Substitutions in a nanobody against a CheY-like receiver domain

The target was the chemotaxis protein CheY, or a CheY-like receiver domain, from Flavobacteriaceae.

Target sequence: MTETTICIIDDDKIYQSLTKKMLLRFHENSNILQFMNGKEALEYFRSKIYQNEHLPRIVLLDINMPVMDGWEFLGKLEELETDFKSIKIHIVSSSIAIADMEKAKGNHNIASYITKPIRLDIIKNLFS

Starting nanobody: EVQLVESGGGLVQAGGSLRLSCVASGIKVEDDVMAWYRQPPGNERDWVATIFEDVLAYADSVKGRFTVSRDNAKNTLYLQMNSLEPEDTATYYCWDDESRIWGQGTLVTVSS

Modelled complex:
């Protein structure tokens, strides 16, 4: 019986805590991984890929982060020659910029673009 | 039936303060994810603040100026707005995430 791993990549400590609480309310057996920037997250994914281990199924990805932003993280993750389509990536951002939204629409690897804060109905349906 | 009723809006000069209230029925404000949103004239609804359990989250544009809180005995959510700017002019809405119910809104106008 394998628990589902959900990865939250966001530099905002308060939003990290809020999102985790909301996830556990509906998916209490989920394994929640949290990274404060894209670089830390990318190093985790790189390690798992090299060891041929199970990757998180769902990624909640902020765009605007220091060190490595969300777009850079996605680009580098795509370069790792993994089964990228097995990972559901949801952008979760405070940005309503048209350029960011259109960039997400043009990328078939992005499941959705969610403006912050993520709503409970979206969290409830993450596994559908 | 869930209902949310906002009040406390009005006209205020820049630099002033207002306190908005959202009285809830049909839910308990301490149990749900609750939020404030605002809709500036001619624009879409923007997130302002969320309260869930001990977590208080704010949009960057209002951090340090706005405070969300609740009074569980009165089943009421509050938004204390300080150092108001003309850009804060909007209709402010209370939102209950679990029921997906909005209040009717209360208009805040900040004059320069």
């Amino acid at each position: 019986m394998t628990e589902t791993t959900i990865c939250i990549i966001d530099d905002d400590k308060i939003y990290q805590s809020l999102t985790k609480k909301m996830l556990l309310r509906f998916h209490e057996n989920s394994n929640i991984l949290q990274f404060m920037n894209g670089k830390e997250a990318l190093e985790y994914f790189r390690s798992k890929i090299y060891q041929n281990e199970h990757l998180p199924r769902i990624v909640l990805l902020d765009i605007n982060m220091p060190v490595m932003d969300g777009w850079e993280f996605l680009g580098k993750l795509e370069e790792l020659e993994t089964d990228f389509k097995s990972i559901k990536i949801h952008i979760v951002s405070s940005s309503i910029a048209i350029a960011d939204m259109e960039k997400a629409k043009g990328n078939h690897n992005i499941a959705s673009y969610i403006t912050k804060p993520i709503r409970l109905d979206i969290i409830k349906n993450l596994f559908s | 039936e869930v209902q949310l009723v906002e009040s406390g809006g009005g006209l205020v000069q820049a630099g002033g303060s207002l306190r908005l209230s959202c009285v809830a029925s049909g839910i308990k404000v301490e149990d749900d994810v609750m939020a404030w949103y605002r809709q500036p004239p001619g624009n879409e609804r923007d997130w302002v603040a969320t309260i869930f359990e001990d977590v208080l989250a704010y949009a960057d544009s209002v951090k340090g100026r706005f405070t969300v809180s609740r009074d569980n005995a009165k089943n009421t959510l509050y938004l204390q707005m300080n150092s108001l700017e003309p850009e804060d002019t909007a209709t402010y809405y209370c939102w209950d995430d679990e029921s997906r119910i909005w209040g009717q809104g209360t208009l805040v106008t900040v004059s320069s």

All structures and binding outcomes here were computed, and none was tested by experiment.

Trial 1 made V55L in the binder's CDR2 (numbered sequentially along the chain), where Val55 lay against target Ser17, Leu18 and Lys21. Predicted affinity decreased sharply. No reliable binding pose emerged, suggesting that the starting loop did not readily accommodate a longer side chain against this helix.

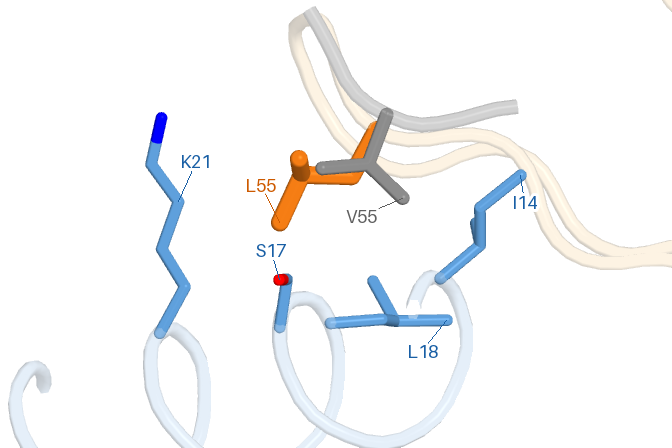
V55L, with the old side chain in gray, the new one in orange, and target Ile14, Ser17, Leu18 and Lys21 in blue. Only one of the repeated predictions is pictured each time, with dashes for its possible hydrogen bonds; the discussion ignores those that don't recur across predictions.

Trial 2 replaced the same valine through V55I. The variant ranked lower than the starting design. Its placement was also uncertain, so keeping valine's beta branch apparently did not offset the added bulk.

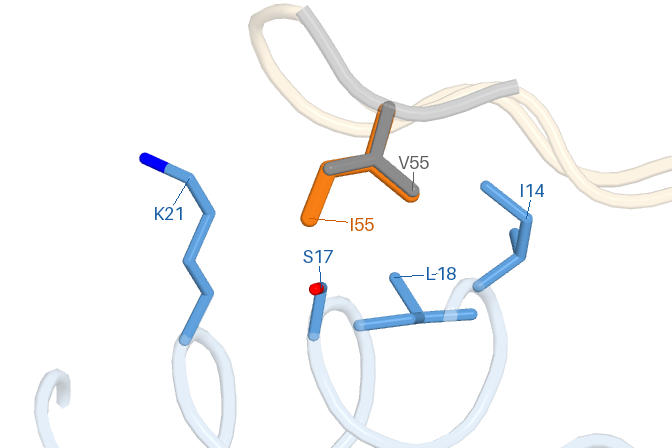
V55I beside target Ile14, Ser17, Leu18 and Lys21.

Trial 3 combined D31Y and D54V. The backbone of Asp31 had hydrogen-bonded to target Arg25, and Asp54 had formed a salt bridge with target Lys21. The pair was predicted to impair binding severely. The complex could not be modelled reliably; losing the charge opposite the lysine was a plausible cause, though neither substitution was tested alone.

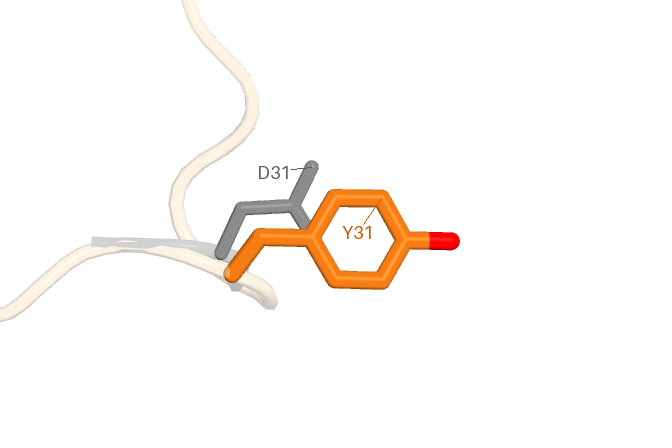
D31Y, with no target residue near enough to draw.

Trial 4 introduced F52Y, D54Y and A57F. Phe52 had rested on target Leu18, Lys21, Met22 and Arg25, Asp54 had paired with that lysine, and Ala57 had grazed target Ile14 and Leu18. The variant ranked far lower. It had no dependable pose, perhaps because three larger side chains crowded CDR2 against the helix.

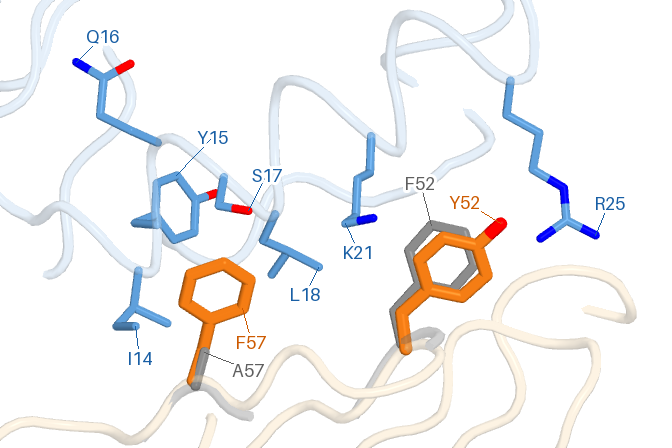
F52Y and A57F overlaid on the earlier pose, near target Ile14, Tyr15, Leu18, Lys21 and Arg25.

Trial 5 made D54W, V55T and D97W. Asp54 and Val55 had both met target Lys21, while Asp97 in CDR3 had touched target Arg119 and Leu120 and hydrogen-bonded to the leucine's backbone. Predicted affinity fell steeply. The new contacts could not be established, but tryptophan could replace neither acidic group, and threonine made a nonpolar contact residue more polar. Any of these might have mattered.

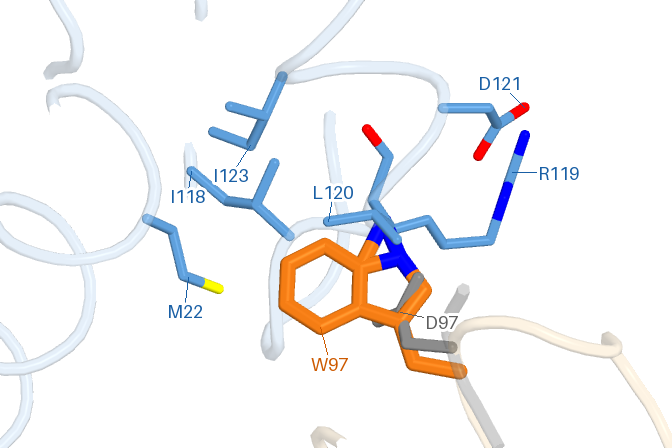
D97W near target Met22, Arg119, Leu120 and Asp121.

Trial 6 combined V33D, F52Y and D54N. Val33 had contacted target Leu120, and the other two residues had shared target Lys21. The set was predicted to be strongly deleterious. No convincing complex formed, possibly because it put a charge beside a leucine while removing one from a salt bridge.

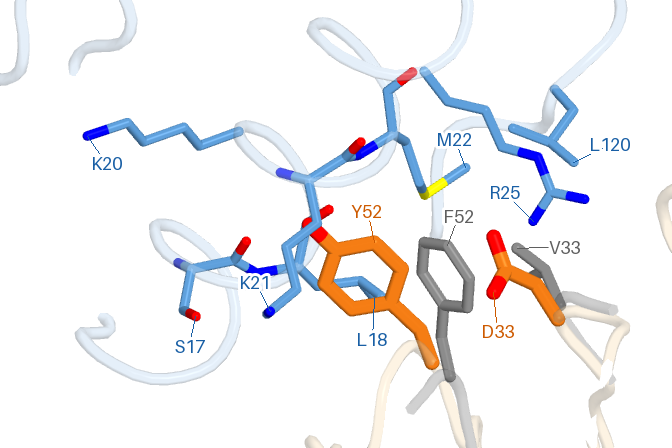
F52Y and V33D overlaid on the earlier pose, near target Leu18, Lys21, Met22, Arg25 and Leu120.

Trial 7 made K28I, E98D and R100E. Lys28 had lacked a steady partner, whereas Glu98 and Arg100 had formed salt bridges with target Arg25 and Asp121, respectively. The variant ranked much lower. Its pose was unresolved, but repulsion between the new Glu100 and target Asp121 was a reasonable suspect.

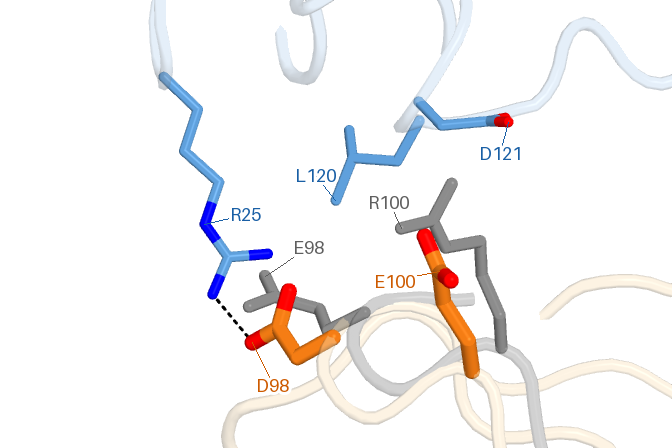
E98D and R100E with target Arg25, Leu120 and Asp121.

Trial 8 paired F52Y with D97M, changing the ring beside target Met22 and the aspartate bonded to the backbone of target Leu120. This was predicted to weaken binding greatly. No trustworthy pose remained. The lost hydrogen-bonding group could have been responsible, as could the added hydroxyl, since all three variants carrying Tyr52 fared badly.

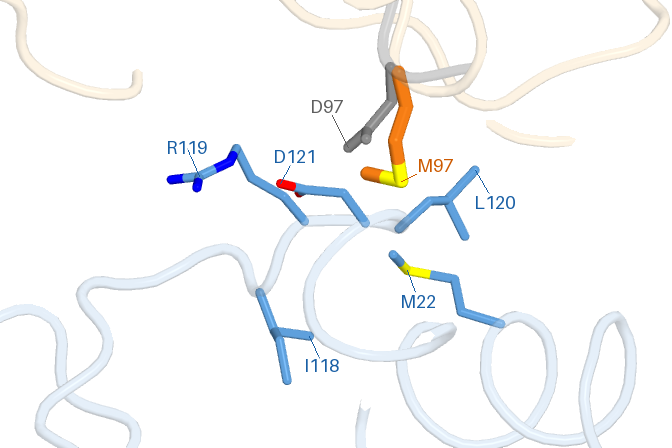
D97M overlaid on the earlier pose, near target Met22, Arg119, Leu120 and Asp121.

Trial 9 made A57I, at the alanine lying just within reach of target Ile14 and Leu18. Predicted affinity decreased markedly. The binder could not be placed with confidence, suggesting little spare room here. The starting sequence was still the working design.

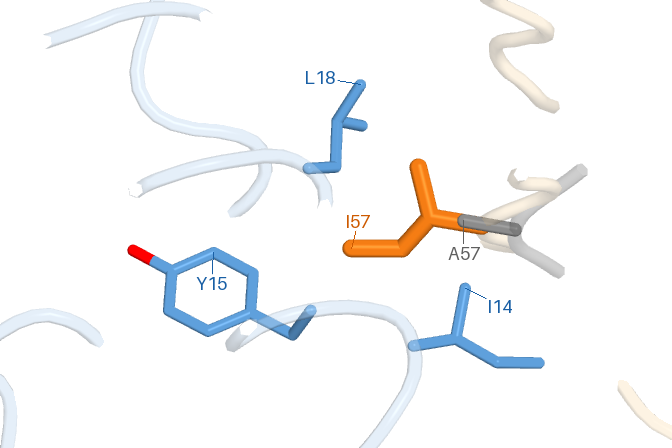
A57I facing target Ile14, Tyr15 and Leu18.

Trial 10 made L56I, at a leucine that had only brushed target Ile14. The substitution was predicted to improve binding and entered the working design. Ile56 touched the target just as lightly, but binder Val33 gained contact with target Met22. The local contacts did not explain the gain; beta branching may have adjusted the shape of CDR2.

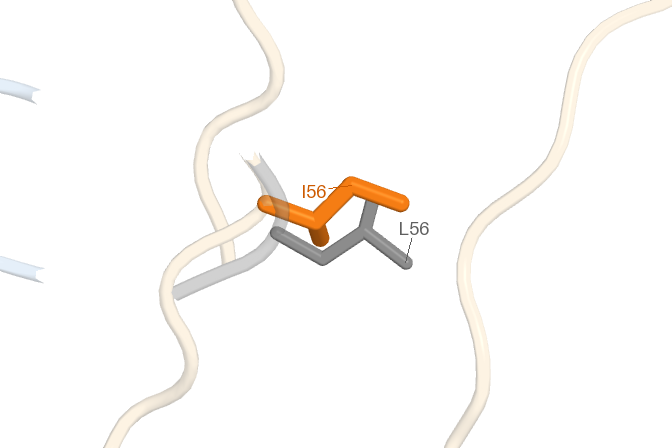
L56I, with no target residue near enough to draw.

Trial 11 tested A57V, again at the alanine near target Ile14 and Leu18. It ranked far below the working design. Val57 packed against both residues and target Tyr15, but binder Val33 lost target Met22, and binder Lys63 lost its salt bridge to target Asp12. Bulk here probably displaced the rest of the interface, consistent with the isoleucine and phenylalanine variants.

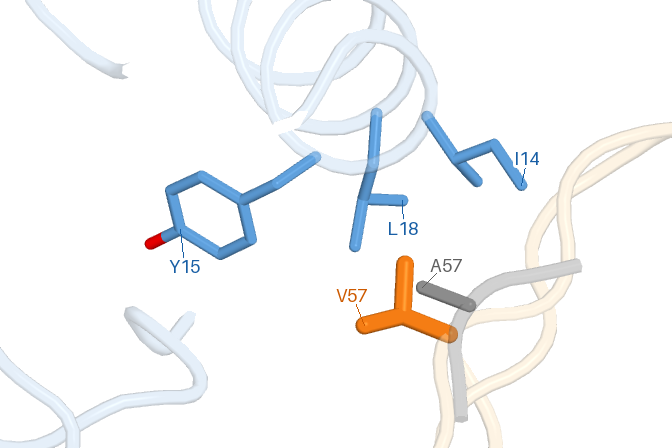
A57V facing target Ile14, Tyr15 and Leu18.

Trial 12 made F52I, where the working design's Phe52 touched target Lys21, Met22 and Arg25. It was predicted to be about neutral, and phenylalanine was retained. Ile52 kept those contacts and added target Leu18, while binder Val33 exchanged target Met22 for Arg25. Nonpolar packing therefore seemed sufficient without an aromatic ring.

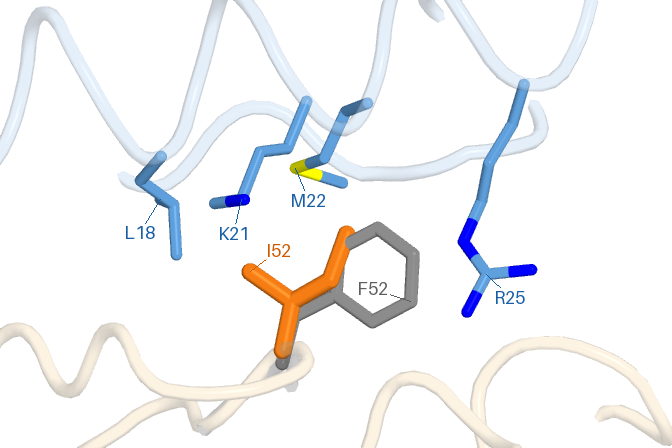
F52I against target Leu18, Lys21, Met22 and Arg25.

Trial 13 combined W95Y and R100H in CDR3. Trp95 had made no consistent contact, and Arg100 by now only skimmed target Asp121. Predicted affinity increased, and both were carried forward. Tyr95 lay against target Arg119 and His100 against target Asp121, so either new contact could have supplied the benefit.

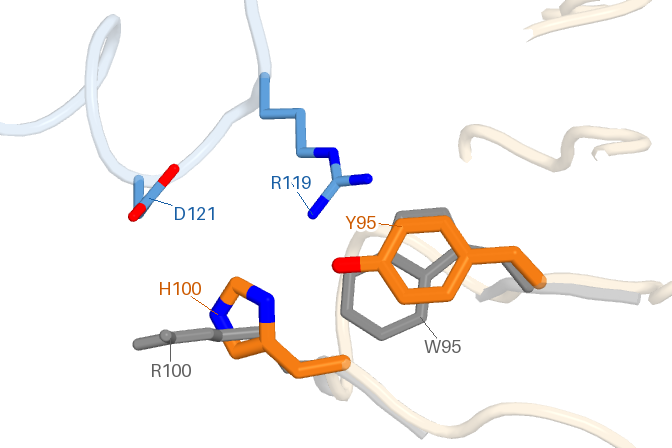
W95Y and R100H with target Arg119 and Asp121.

Trial 14 made E53D, Y95E and D97Y. Glu53 had paired with target Lys21, Tyr95 had touched target Arg119, and Asp97 had bonded to the backbone of target Leu120. The combination was predicted to impair binding heavily. Asp53 kept its salt bridge and Glu95 formed one with the arginine, but Tyr97 lacked the backbone hydrogen bond. That loss may have outweighed the added charge pair.

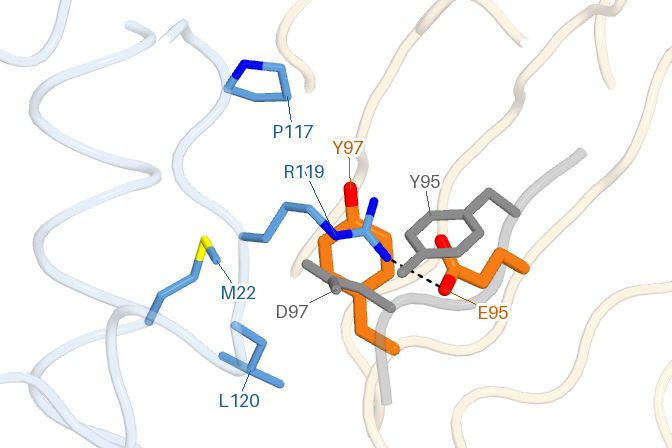
D97Y and Y95E near target Met22, Pro117, Arg119 and Leu120.

Trial 15 introduced V55L, E98D and H100R. Val55 had contacted target Ser17, Leu18 and Lys21, Glu98 had engaged target Arg25 and Leu120, and His100 had rested on target Asp121. The set was predicted to strengthen binding and became the working design. Leu55 and Asp98 kept their predecessors' partners, the restored Arg100 scarcely reached target Asp121, and binder Ala57 gained contact with target Tyr15. No single substitution could be credited. Since V55L alone had ranked far lower in trial 1, its effect probably depended on the surrounding sequence, perhaps the neighbouring Ile56.

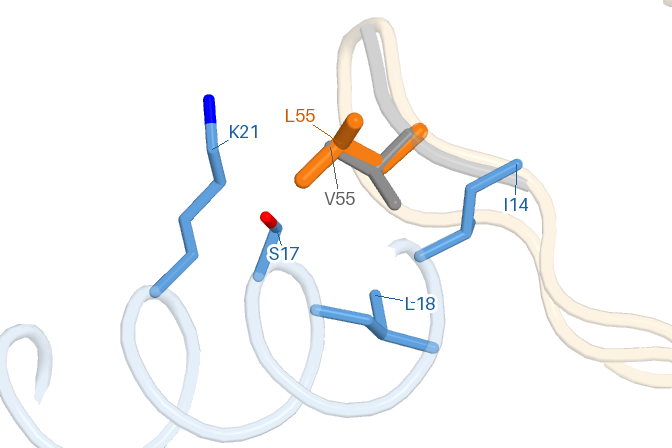
V55L beside target Ile14, Ser17, Leu18 and Lys21.

Trial 16 made D97Q, at the aspartate touching target Arg119 and bonded to the backbone of target Leu120. Predicted affinity dropped sharply. Gln97 preserved the hydrogen bond but no longer met the arginine, which also lost its hydrogen bond with binder Tyr37 and its packing with binder Tyr95. The longer side chain seemingly reached the backbone at the expense of neighbouring contacts.

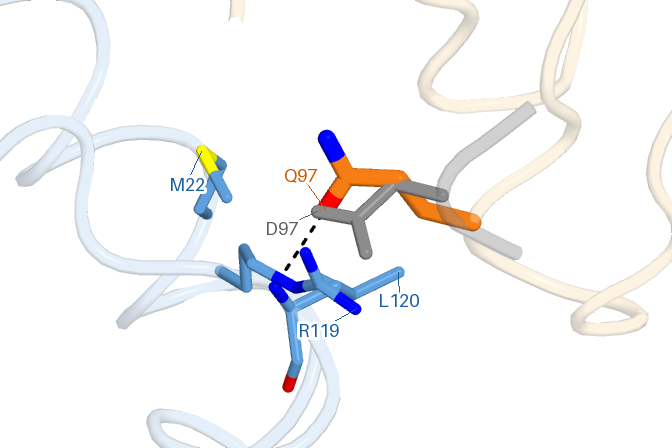
D97Q near target Met22, Arg119 and Leu120.

Trial 17 tested I56K, where Ile56 had grazed target Ile14. The variant ranked lower. Lys56 made the same marginal contact, but binder Val33, Phe52 and Ala57 lost target Met22, Arg25 and Tyr15, respectively. Position 56 again appeared to act indirectly, through how the binder was seated.

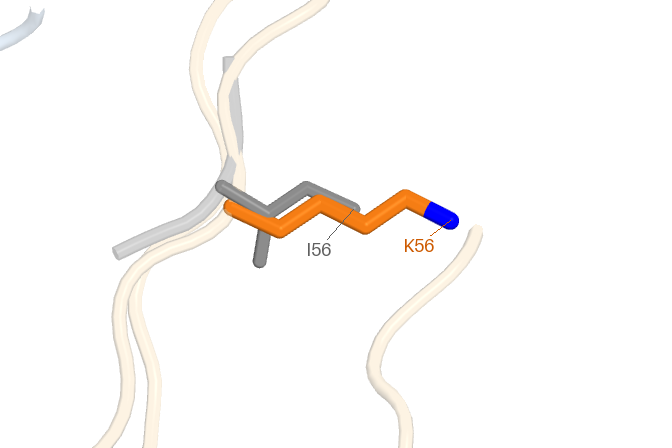
I56K, with no target residue near enough to draw.

Trial 18 paired E53W with L55E. Glu53 had formed a salt bridge with target Lys21, and Leu55 had covered target Ser17, Leu18 and Lys21. The pair was predicted to be highly deleterious. Trp53 merely touched the lysine, while Glu55 formed a salt bridge with it and hydrogen-bonded to the serine. Binder Ala57 lost target Tyr15, and binder Asp97 lost target Arg119. The new polar bonds may not have repaid the cost of placing a charge against target Leu18, although the tryptophan could also have been responsible.

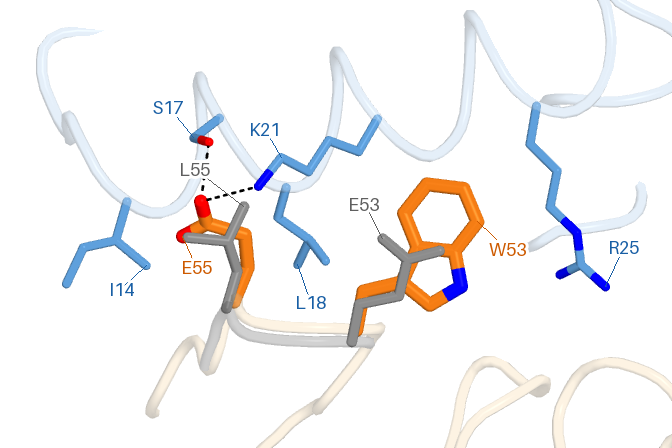
L55E and E53W near target Ser17, Leu18, Lys21 and Arg25.

The best design overall came from trial 15. It carried V55L, L56I, W95Y and E98D, ranked far higher than the start, and had a confidently predicted interface.

Final nanobody: EVQLVESGGGLVQAGGSLRLSCVASGIKVEDDVMAWYRQPPGNERDWVATIFEDLIAYADSVKGRFTVSRDNAKNTLYLQMNSLEPEDTATYYCYDDDSRIWGQGTLVTVSS

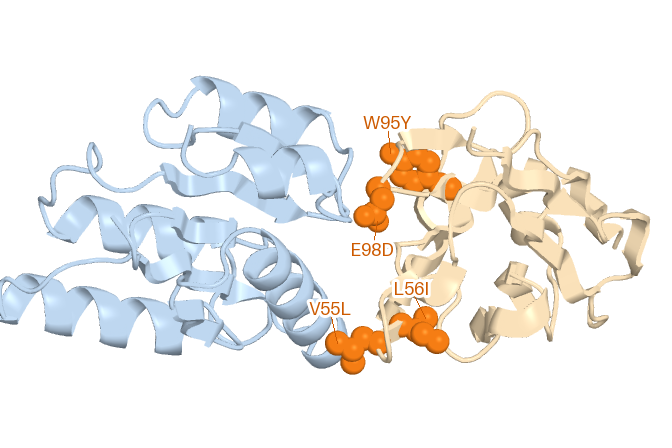
The final complex, with the target in pale blue, the binder in pale orange, and side chains differing from the start as orange spheres.

Along the target helix from Ile14 to Arg25, the predictions favored nonpolar packing bordered by acidic side chains. Binder Phe52 and Leu55, together with Thr50, covered target Leu18, and binder Val33 joined target Met22 to Leu120. Isoleucine served about equally at position 52, while leucine at 55 was favored only in combination with other substitutions. Binder Glu53 and Asp54 paired with target Lys21, and binder Asp98 with target Arg25.

Around target Arg119 and Leu120, the predictions favored the binder's short Asp97, hydrogen-bonded to the backbone, with Tyr37 and Tyr95 against the arginine. The binder's framework also contributed Trp47 against target Tyr15 and Pro117, and Lys63 opposite target Asp12.

Within the binder, the predictions favored keeping isoleucine at 56 and alanine at 57, and disfavored enlarging Ala57 or replacing Asp97. Combinations that introduced Tyr52, removed the acids at 53 or 54, or placed acids at 33, 55 or 100 also ranked far lower, though their individual effects were not separated. New local contacts tended not to help when established ones elsewhere were lost.